An arginine on one helix of the target marks this site, with glutamates nearby, a serine-containing loop alongside and a few valines offering nonpolar surface. The target is a DNA-binding MarR family transcriptional regulator from Actinomycetes, and the binder is a helical minibinder of 68 residues. All structures here are modeled, so every effect on binding is a prediction rather than a measurement.

Target sequence: MTSPAPDLATNLRVATLRLSRRLRRELVSSCTESQYAVLAALVHVGPLSPGELAERERVQAPSMTRTVAALEDVGLVARTKHPTDGRGVVVTITDAGREVVAETKRRRNAWLNQALAGLSEDERDTVARAAEILRRMTEG

Starting binder: MSERLKRLRRRYEALEEKYRSDVRFLKVMLKHAKKPEIIKALREAIKEREEALREVRRALEELERAAQ

Predicted complex (target, then binder):
């Protein structure tokens, strides 16, 4: 008896994890995935407190404090006063931080476009529809 | 130039741009870094990328000569 063919859930898990691993290789040097996630959130949402960042990234507050401190140490974020809470602070992205996000996106898209160029038109259409479905499956 | 050489040239050009931008970002980070261990790590990373960049540029020069 031969092994059964993998089902859709197995194939999807393997394919998406492999794609994710490949895209992670396109990260700008010296920036960890945890650090990149913070920068990307700040670009997408705007200024956030360390607590809000910890909630969004589903990590404990001390871990987020360390990540924010590391980013500040190298000039990719800054802490400023909270706009409506005089005692609070928010984390803001710097111009250098924005450039890291933009360059990482550029590298990842460049690799994806090269990979997509090897597909037929029908395969590209299928991938486009799949990307939309995957976005819905994983988005709140 | 053959299609094989064109593809190899484009690959090296992409590597050159990647290493060039890495050096730029690492130098910005170095300007802000205050902790000695971080400064040391950034300087080593810059040195490694600059060496890689020189090797890629030499490879591109060899490809251009081969195409003439």
């Amino acid at each position: 008896m031969t092994s059964p063919a993998p089902d859709l859930a197995t194939n999807l898990r393997v394919a998406t994890l492999r794609l994710s691993r490949r895209l992670r290789r396109e990260l700008v040097s010296s920036c960890t995935e945890s650090q990149y996630a913070v920068l990307a959130a700040l670009v997408h949402v705007g200024p956030l407190s360390p607590g809000e960042l910890a909630e969004r990234e589903r990590v404990q507050a001390p871990s987020m404090t360390r990540t924010v401190a590391a980013l500040e140490d190298v000039g990719l974020v800054a802490r400023t006063k909270h706009p409506t809470d005089g005692r609070g602070v928010v984390v803001t992205i710097t111009d250098a931080g924005r450039e890291v996000v933009a360059e990482t996106k550029r590298r990842r898209n460049a690799w994806l476009n090269q990979a997509l160029a090897g597909l037929s038109e029908d395969e590209r259409d299928t991938v486009a529809r799949a990307a939309e479905i995957l976005r819905r499956m994983t988005e709140g | 130039m053959s299609e094989r050489l064109k593809r190899l040239r484009r690959r090296y050009e992409a590597l050159e741009e990647k290493y060039r931008s890495d050096v730029r970002f690492l130098k910005v980070m170095l300007k802000h870094a205050k902790k000695p261990e971080i400064i040391k790590a950034l300087r080593e990373a810059i040195k490694e990328r600059e060496e890689a960049l020189r090797e890629v540029r030499r490879a591109l020069e060899e490809l251009e000569r081969a195409a003439q």

Each variant is made from, and compared with, the best design so far, called the parent. Changes always refer to the binder.

## Variant 1: H32Y+K35R

The binder's His32, on helix 1, rests against target Val74 and Gly75, while Lys35, in the following loop, forms a salt bridge with target Asp73. If you make H32Y+K35R, predicted binding goes down. Tyr32 keeps the same partners, but Arg35 only grazes Asp73. The lost salt bridge is the likelier cause, though neither change is tested alone.

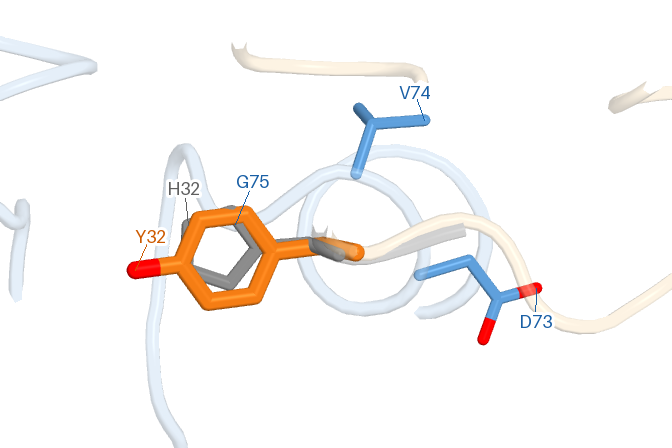
H32Y, with the old side chain gray, the new one orange, and target Asp73, Val74 and Gly75 blue. Here and below, any dashes link polar atoms that lie close in one sampled model; the description keeps to bonds found in a majority of the models.

## Variant 2: D22K

Asp22 on helix 1 lies against target Ser29, hydrogen-bonds to its backbone and forms a salt bridge with Arg107, the target arginine introduced above. It would seem that D22K leaves predicted affinity far lower. The binder can no longer be placed reliably. Lysine probably repels Arg107, and it cannot accept a hydrogen bond as a carboxylate does.

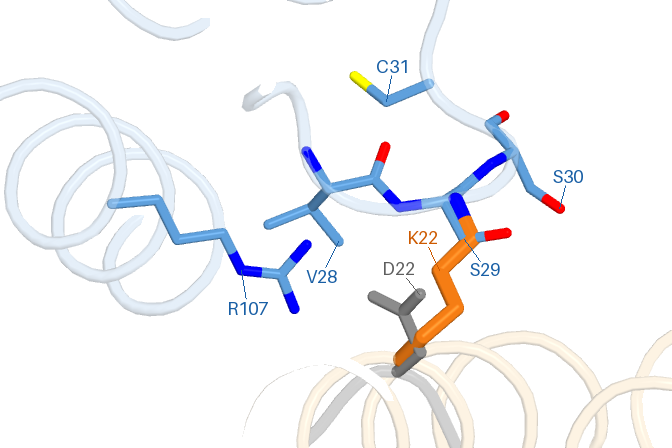
D22K laid onto the parent's pose, with target Val28, Ser29, Ser30, Cys31 and Arg107.

## Variant 3: F25K+L42N

Phe25 on helix 1 nestles against target Val28, Glu99, Val100 and Glu103, whereas Leu42 on helix 2 just brushes target Ser30. Calculations indicate that F25K+L42N strongly disfavors complex formation. No dependable arrangement emerges. Both changes remove nonpolar surface, but the broader contacts of Phe25 make its loss the main suspect.

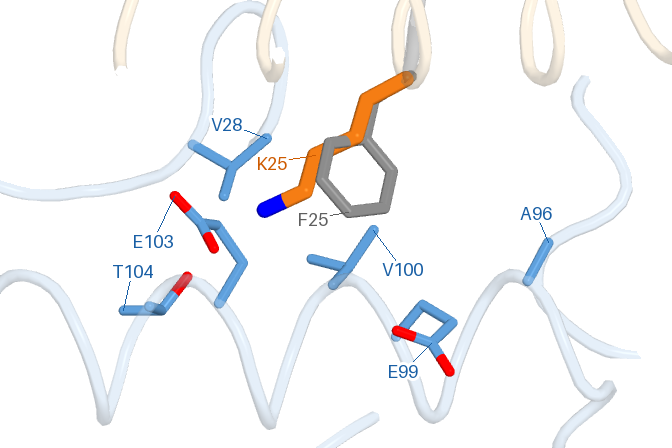
F25K laid onto the parent's pose, near target Val28, Glu99, Val100 and Glu103.

## Variant 4: I38H

Ile38 on helix 2 makes only glancing contact with target Asp73 and Val74. Applied to the parent, I38H is predicted to disfavor binding sharply. The binder's placement becomes uncertain, and the light contacts of Ile38 do not explain so large an effect.

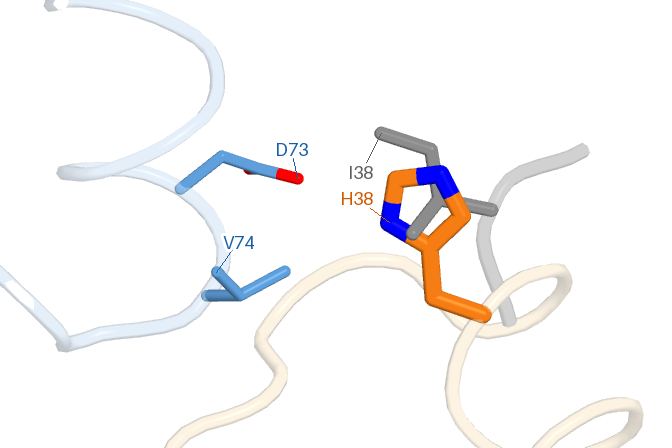
I38H beside target Asp73 and Val74.

## Variant 5: L42M+R49H

On helix 2, Leu42 skims target Ser30 and Arg49 hydrogen-bonds to target Ser29. The predicted call for L42M+R49H is essentially no effect on binding, so the parent stays. Met42 lightly touches target Ser30 and Val74, and His49 keeps the bond to Ser29. That serine apparently accepts either polar side chain as a partner.

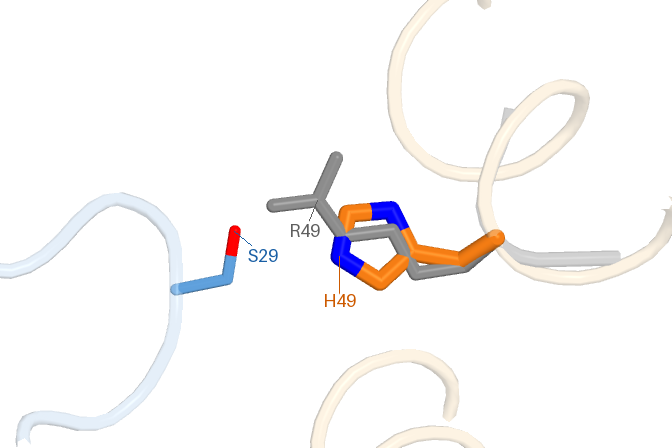
R49H beside target Ser29.

## Variant 6: S21N+D22T

The binder's Ser21 hydrogen-bonds to target Glu103 and Arg107, and its neighbor Asp22 links target Ser29 and Arg107. If you make S21N+D22T, predicted binding falls steeply. The model finds no convincing fit. Threonine has no charge for the salt bridge, and asparagine may be too long to copy serine's bonds, but their effects cannot be separated.

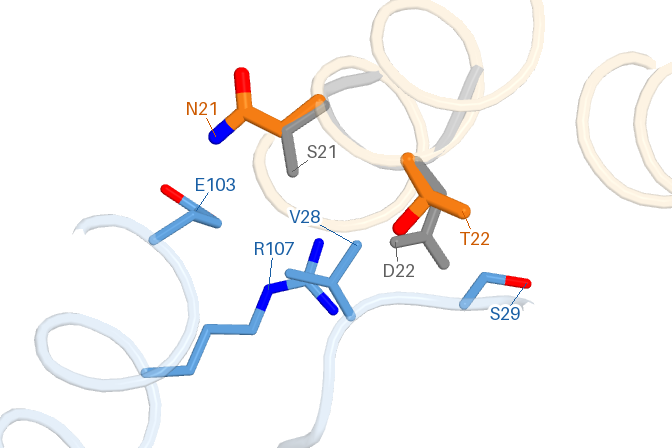
S21N+D22T laid onto the parent's pose, with target Val28, Ser29, Glu103 and Arg107.

## Variant 7: F25K

Phe25, seated among target Val28, Glu99, Val100 and Glu103, now changes alone. It would seem that F25K leaves computed affinity much lower. Again there is no reliable complex, so this change does the damage even without L42N. Despite the nearby glutamates, the spot likely behaves as a nonpolar patch, built from the valines and the glutamates' carbon stems.

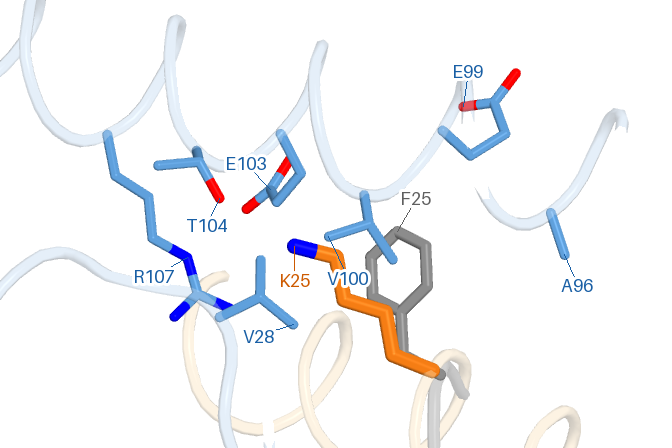
F25K laid onto the parent's pose, near target Val28, Glu99, Val100, Glu103 and Arg107.

## Variant 8: D22S+F25L

This pair replaces Asp22, the partner of target Ser29 and Arg107, and Phe25, which covers the patch around target Val28. Calculations indicate that D22S+F25L heavily disfavors the complex. The modeled arrangement is too uncertain to read contacts from. Leucine stays nonpolar while serine gives up the charge, which suggests, without proving, that position 22 is responsible.

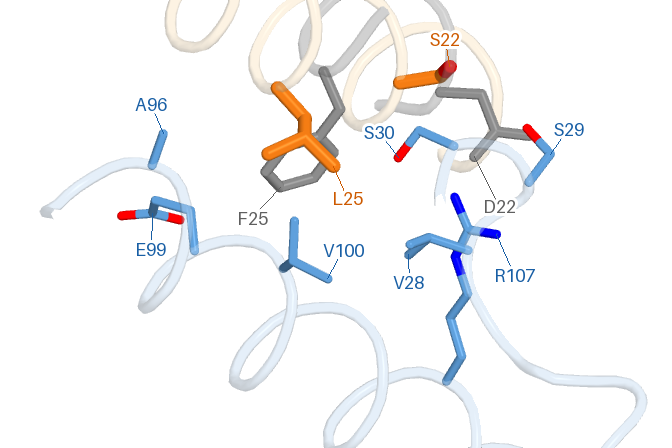
D22S+F25L near target Val28, Ser29, Glu99, Val100 and Arg107.

## Variant 9: A45H

Ala45 on helix 2 has no lasting contact with the target. Applied to the parent, A45H is predicted to favor binding, and this variant becomes the new parent. His45 hydrogen-bonds to target Ser29 and Ser30, and the binder's Ile38 settles against target Asp73. The longer, polar side chain seems to reach a loop that alanine's methyl group cannot engage.

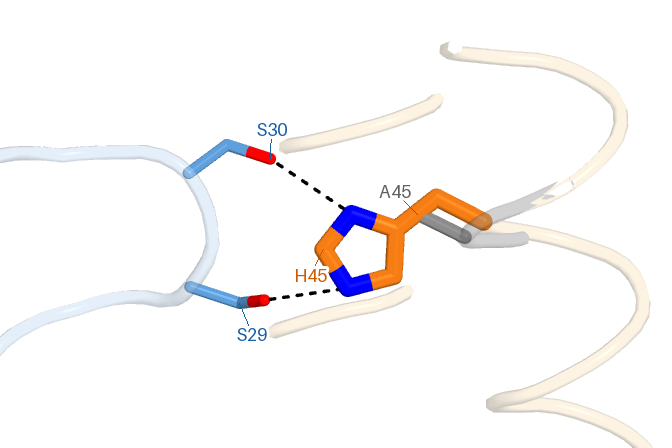
A45H beside target Ser29 and Ser30.

## Variant 10: A14L+E50K

Neither Ala14 on helix 1 nor Glu50 on helix 2 touches the target consistently. The predicted call for A14L+E50K is enhanced binding, and both changes carry forward. Leu14 meets target Ala110, while target Gln114 gains a hydrogen bond with the backbone of binder Arg7 and contact with binder Arg10. Lys50 still has no steady partner. A longer interface along helix 1 is the plausible reason, though the charge reversal may contribute.

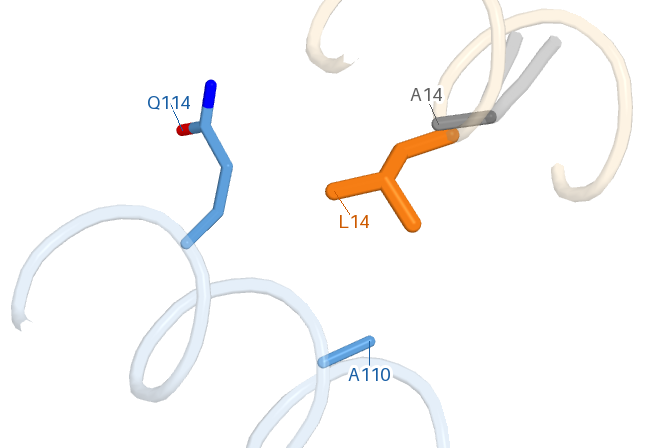
A14L beside target Ala110 and Gln114.

## Variant 11: L14E+D22R

In the new parent, Leu14 leans on target Ala110, and Asp22 still joins target Ser29 and Arg107. If you make L14E+D22R, expected binding drops a long way. No trustworthy placement remains. Arginine at 22 probably repels Arg107, as proposed for lysine, and a glutamate facing nonpolar Ala110 may add to the cost.

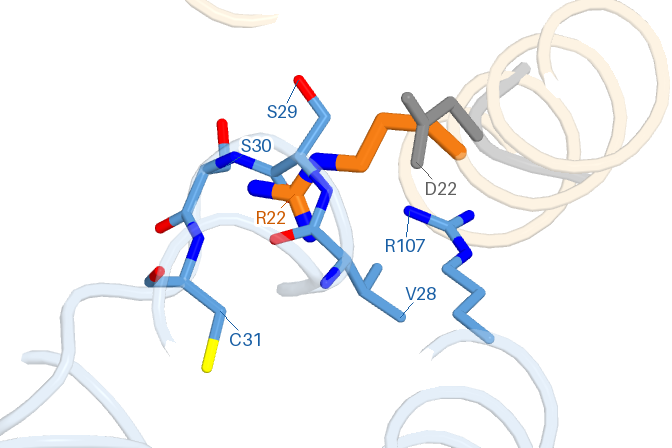
D22R laid onto the parent's pose, with target Val28, Ser29, Ser30, Cys31 and Arg107.

## Variant 12: E17G+D22S

Both residues form salt bridges from helix 1, Glu17 with target Arg106 and Asp22 with target Arg107. It would seem that E17G+D22S leaves modeled affinity far lower. Both bridges vanish: Gly17 scarcely reaches Arg107, and Ser22 only hydrogen-bonds to target Ser29.

The binder's Lys18 also loses its bonds to target Glu26 and Arg107, and its Arg7 releases target Gln114. New contacts, from Lys18 to the backbone of target Arg25 and from Ser21 to target Glu103, evidently do not compensate. Lost charge pairing is the likely cause, and glycine may also loosen the helix.

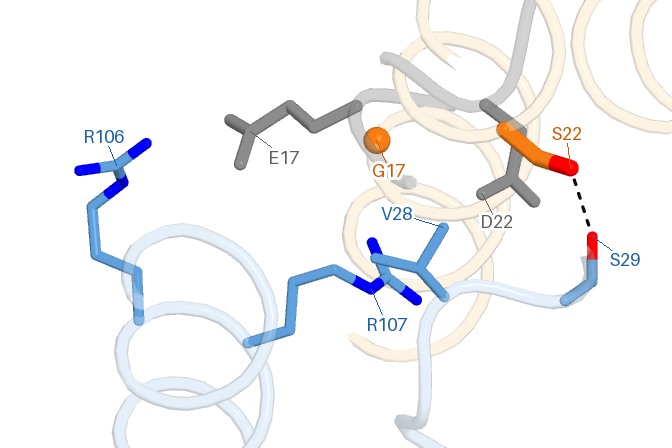
E17G+D22S with target Val28, Ser29, Arg106 and Arg107.

## Variant 13: H45A+R49K

The parent's His45 lies against target Ser29 and Ser30 and hydrogen-bonds to the former, which Arg49 now barely reaches. Calculations indicate that H45A+R49K is roughly neutral toward complex formation, and the parent is kept. Ala45 and Lys49 only brush the serines, while binder Arg7 and Leu14 lose their target contacts. The contacts do not explain why this costs so little, but His45 appears dispensable in this combination.

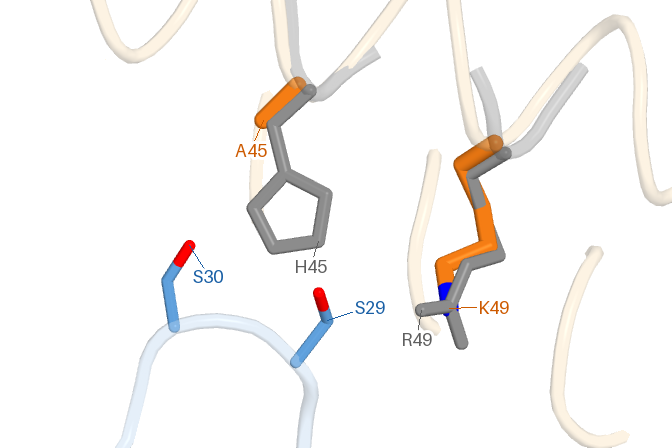
H45A+R49K beside target Ser29 and Ser30.

## Variant 14: K18Y+F25L

Lys18 on helix 1 forms a salt bridge with target Glu26, lies along target Arg107 and bonds to that arginine through its own backbone. Phe25 occupies the nonpolar patch. Applied to the parent, K18Y+F25L is predicted to favor binding, and both changes are kept.

Tyr18 gives up the salt bridge, preserves the Arg107 contacts and adds a hydrogen bond to that residue's backbone. Leu25 retains target Val28, Glu99 and Glu103, but not Val100. Binder Asp22 gains a bond to target Ser29, and binder Leu26 and Met29 close onto target Ser30, although His45 leaves that serine and the contacts with target Gln114 disappear. The smaller leucine may let helix 1 approach the serine loop while tyrosine holds Arg107, but the credit belongs to the pair.

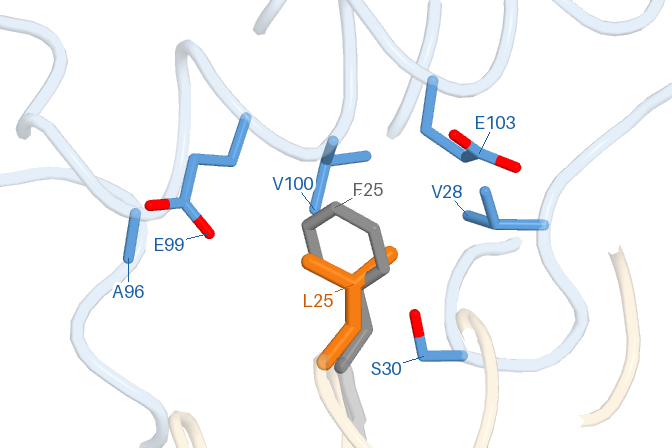
F25L near target Val28, Ser30, Glu99, Val100 and Glu103.

## Variant 15: L25F+A33K

Leu25 sits against target Val28, Glu99 and Glu103, and Ala33 in the binder's loop grazes target Asp73. The predicted call for L25F+A33K is greatly reduced binding. No well-defined complex results. Phenylalanine served in earlier parents, so perhaps it fits poorly alongside Tyr18, or perhaps Lys33 disturbs the loop.

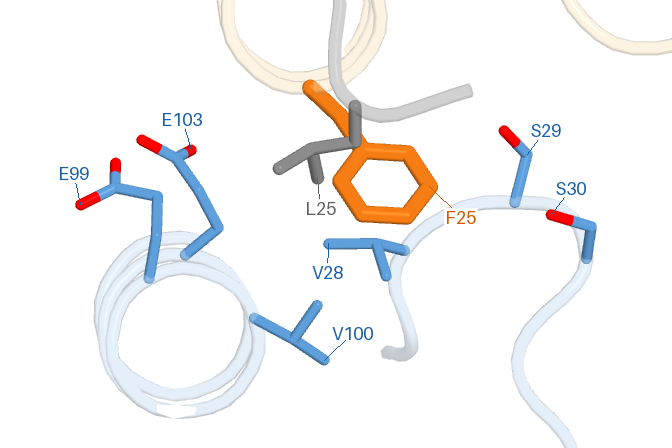
L25F laid onto the parent's pose, near target Val28, Glu99, Val100 and Glu103.

## Variant 16: R10F+L25R

Arg10 on helix 1 now lacks a steady target partner, while Leu25 covers the patch at target Val28. If you make R10F+L25R, predicted binding goes down sharply. The binder's position cannot be established. By analogy with F25K, a charge on the nonpolar patch is the probable cause, though R10F is untested alone.

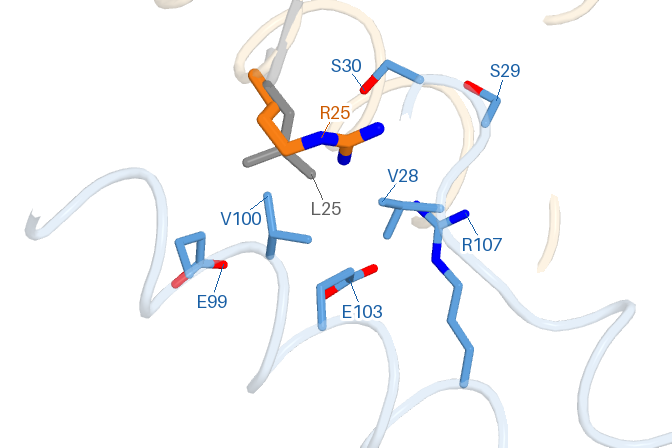
L25R laid onto the parent's pose, near target Val28, Glu99, Val100, Glu103 and Arg107.

## Variant 17: I38H+H45A

On helix 2, Ile38 rests on target Asp73, and His45 touches and hydrogen-bonds to target Ser29. It would seem that I38H+H45A leaves predicted affinity lower. His38 contacts target Ala70, Asp73 and Val74 and hydrogen-bonds to Asp73, as do the backbones of binder Ala33 and Lys34. However, Ala45 only skims target Ser30, binder Ser21 loses its bonds to target Glu103 and Arg107, and Asp22 loses its added bond to Ser29. Gains at the edge appear to come at the center's expense.

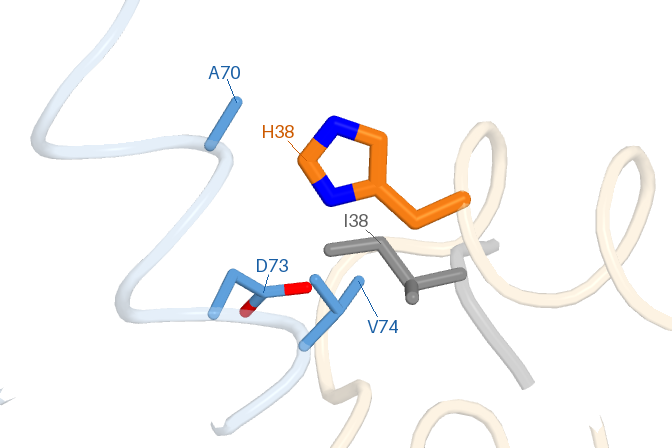
I38H beside target Ala70, Asp73 and Val74.

## What the target wants

The best design overall is variant 14, which carries A14L+K18Y+F25L+A45H+E50K. It is predicted to bind far better than the start, with a confidently modeled interface.

Final binder: MSERLKRLRRRYELLEEYYRSDVRLLKVMLKHAKKPEIIKALREHIKERKEALREVRRALEELERAAQ

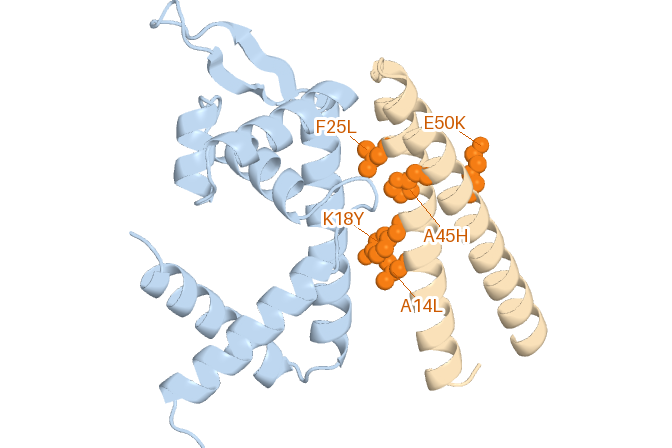
The whole final complex, with the target pale blue, the binder pale orange and side chains that differ from the start as orange spheres.

The predictions favor an interface carried by helix 1 and centered on an aspartate at 22, bridging target Ser29 and Arg107. Every variant that replaces it fares far worse. Around it, they favor a small hydrogen-bonding serine at 21 for target Glu103 and Arg107, and a nonpolar residue at 25 against target Val28, best seen as leucine paired with tyrosine at 18.

In the final model, binder Arg24 pairs with target Glu99, though it also sits near the like charge of target Arg106. Binder Leu26, Met29 and His32 spread over target Ser30 and Val74 to Leu76. Lysine at 35 and isoleucine at 38 suit target Asp73, while histidine at 45 gives target Ser29 a polar partner whose benefit depends on context.

The predictions argue against positive charge at 22 or 25, histidine at 38, and trading the central hydrogen bonds and salt bridge for extra contacts at the rim.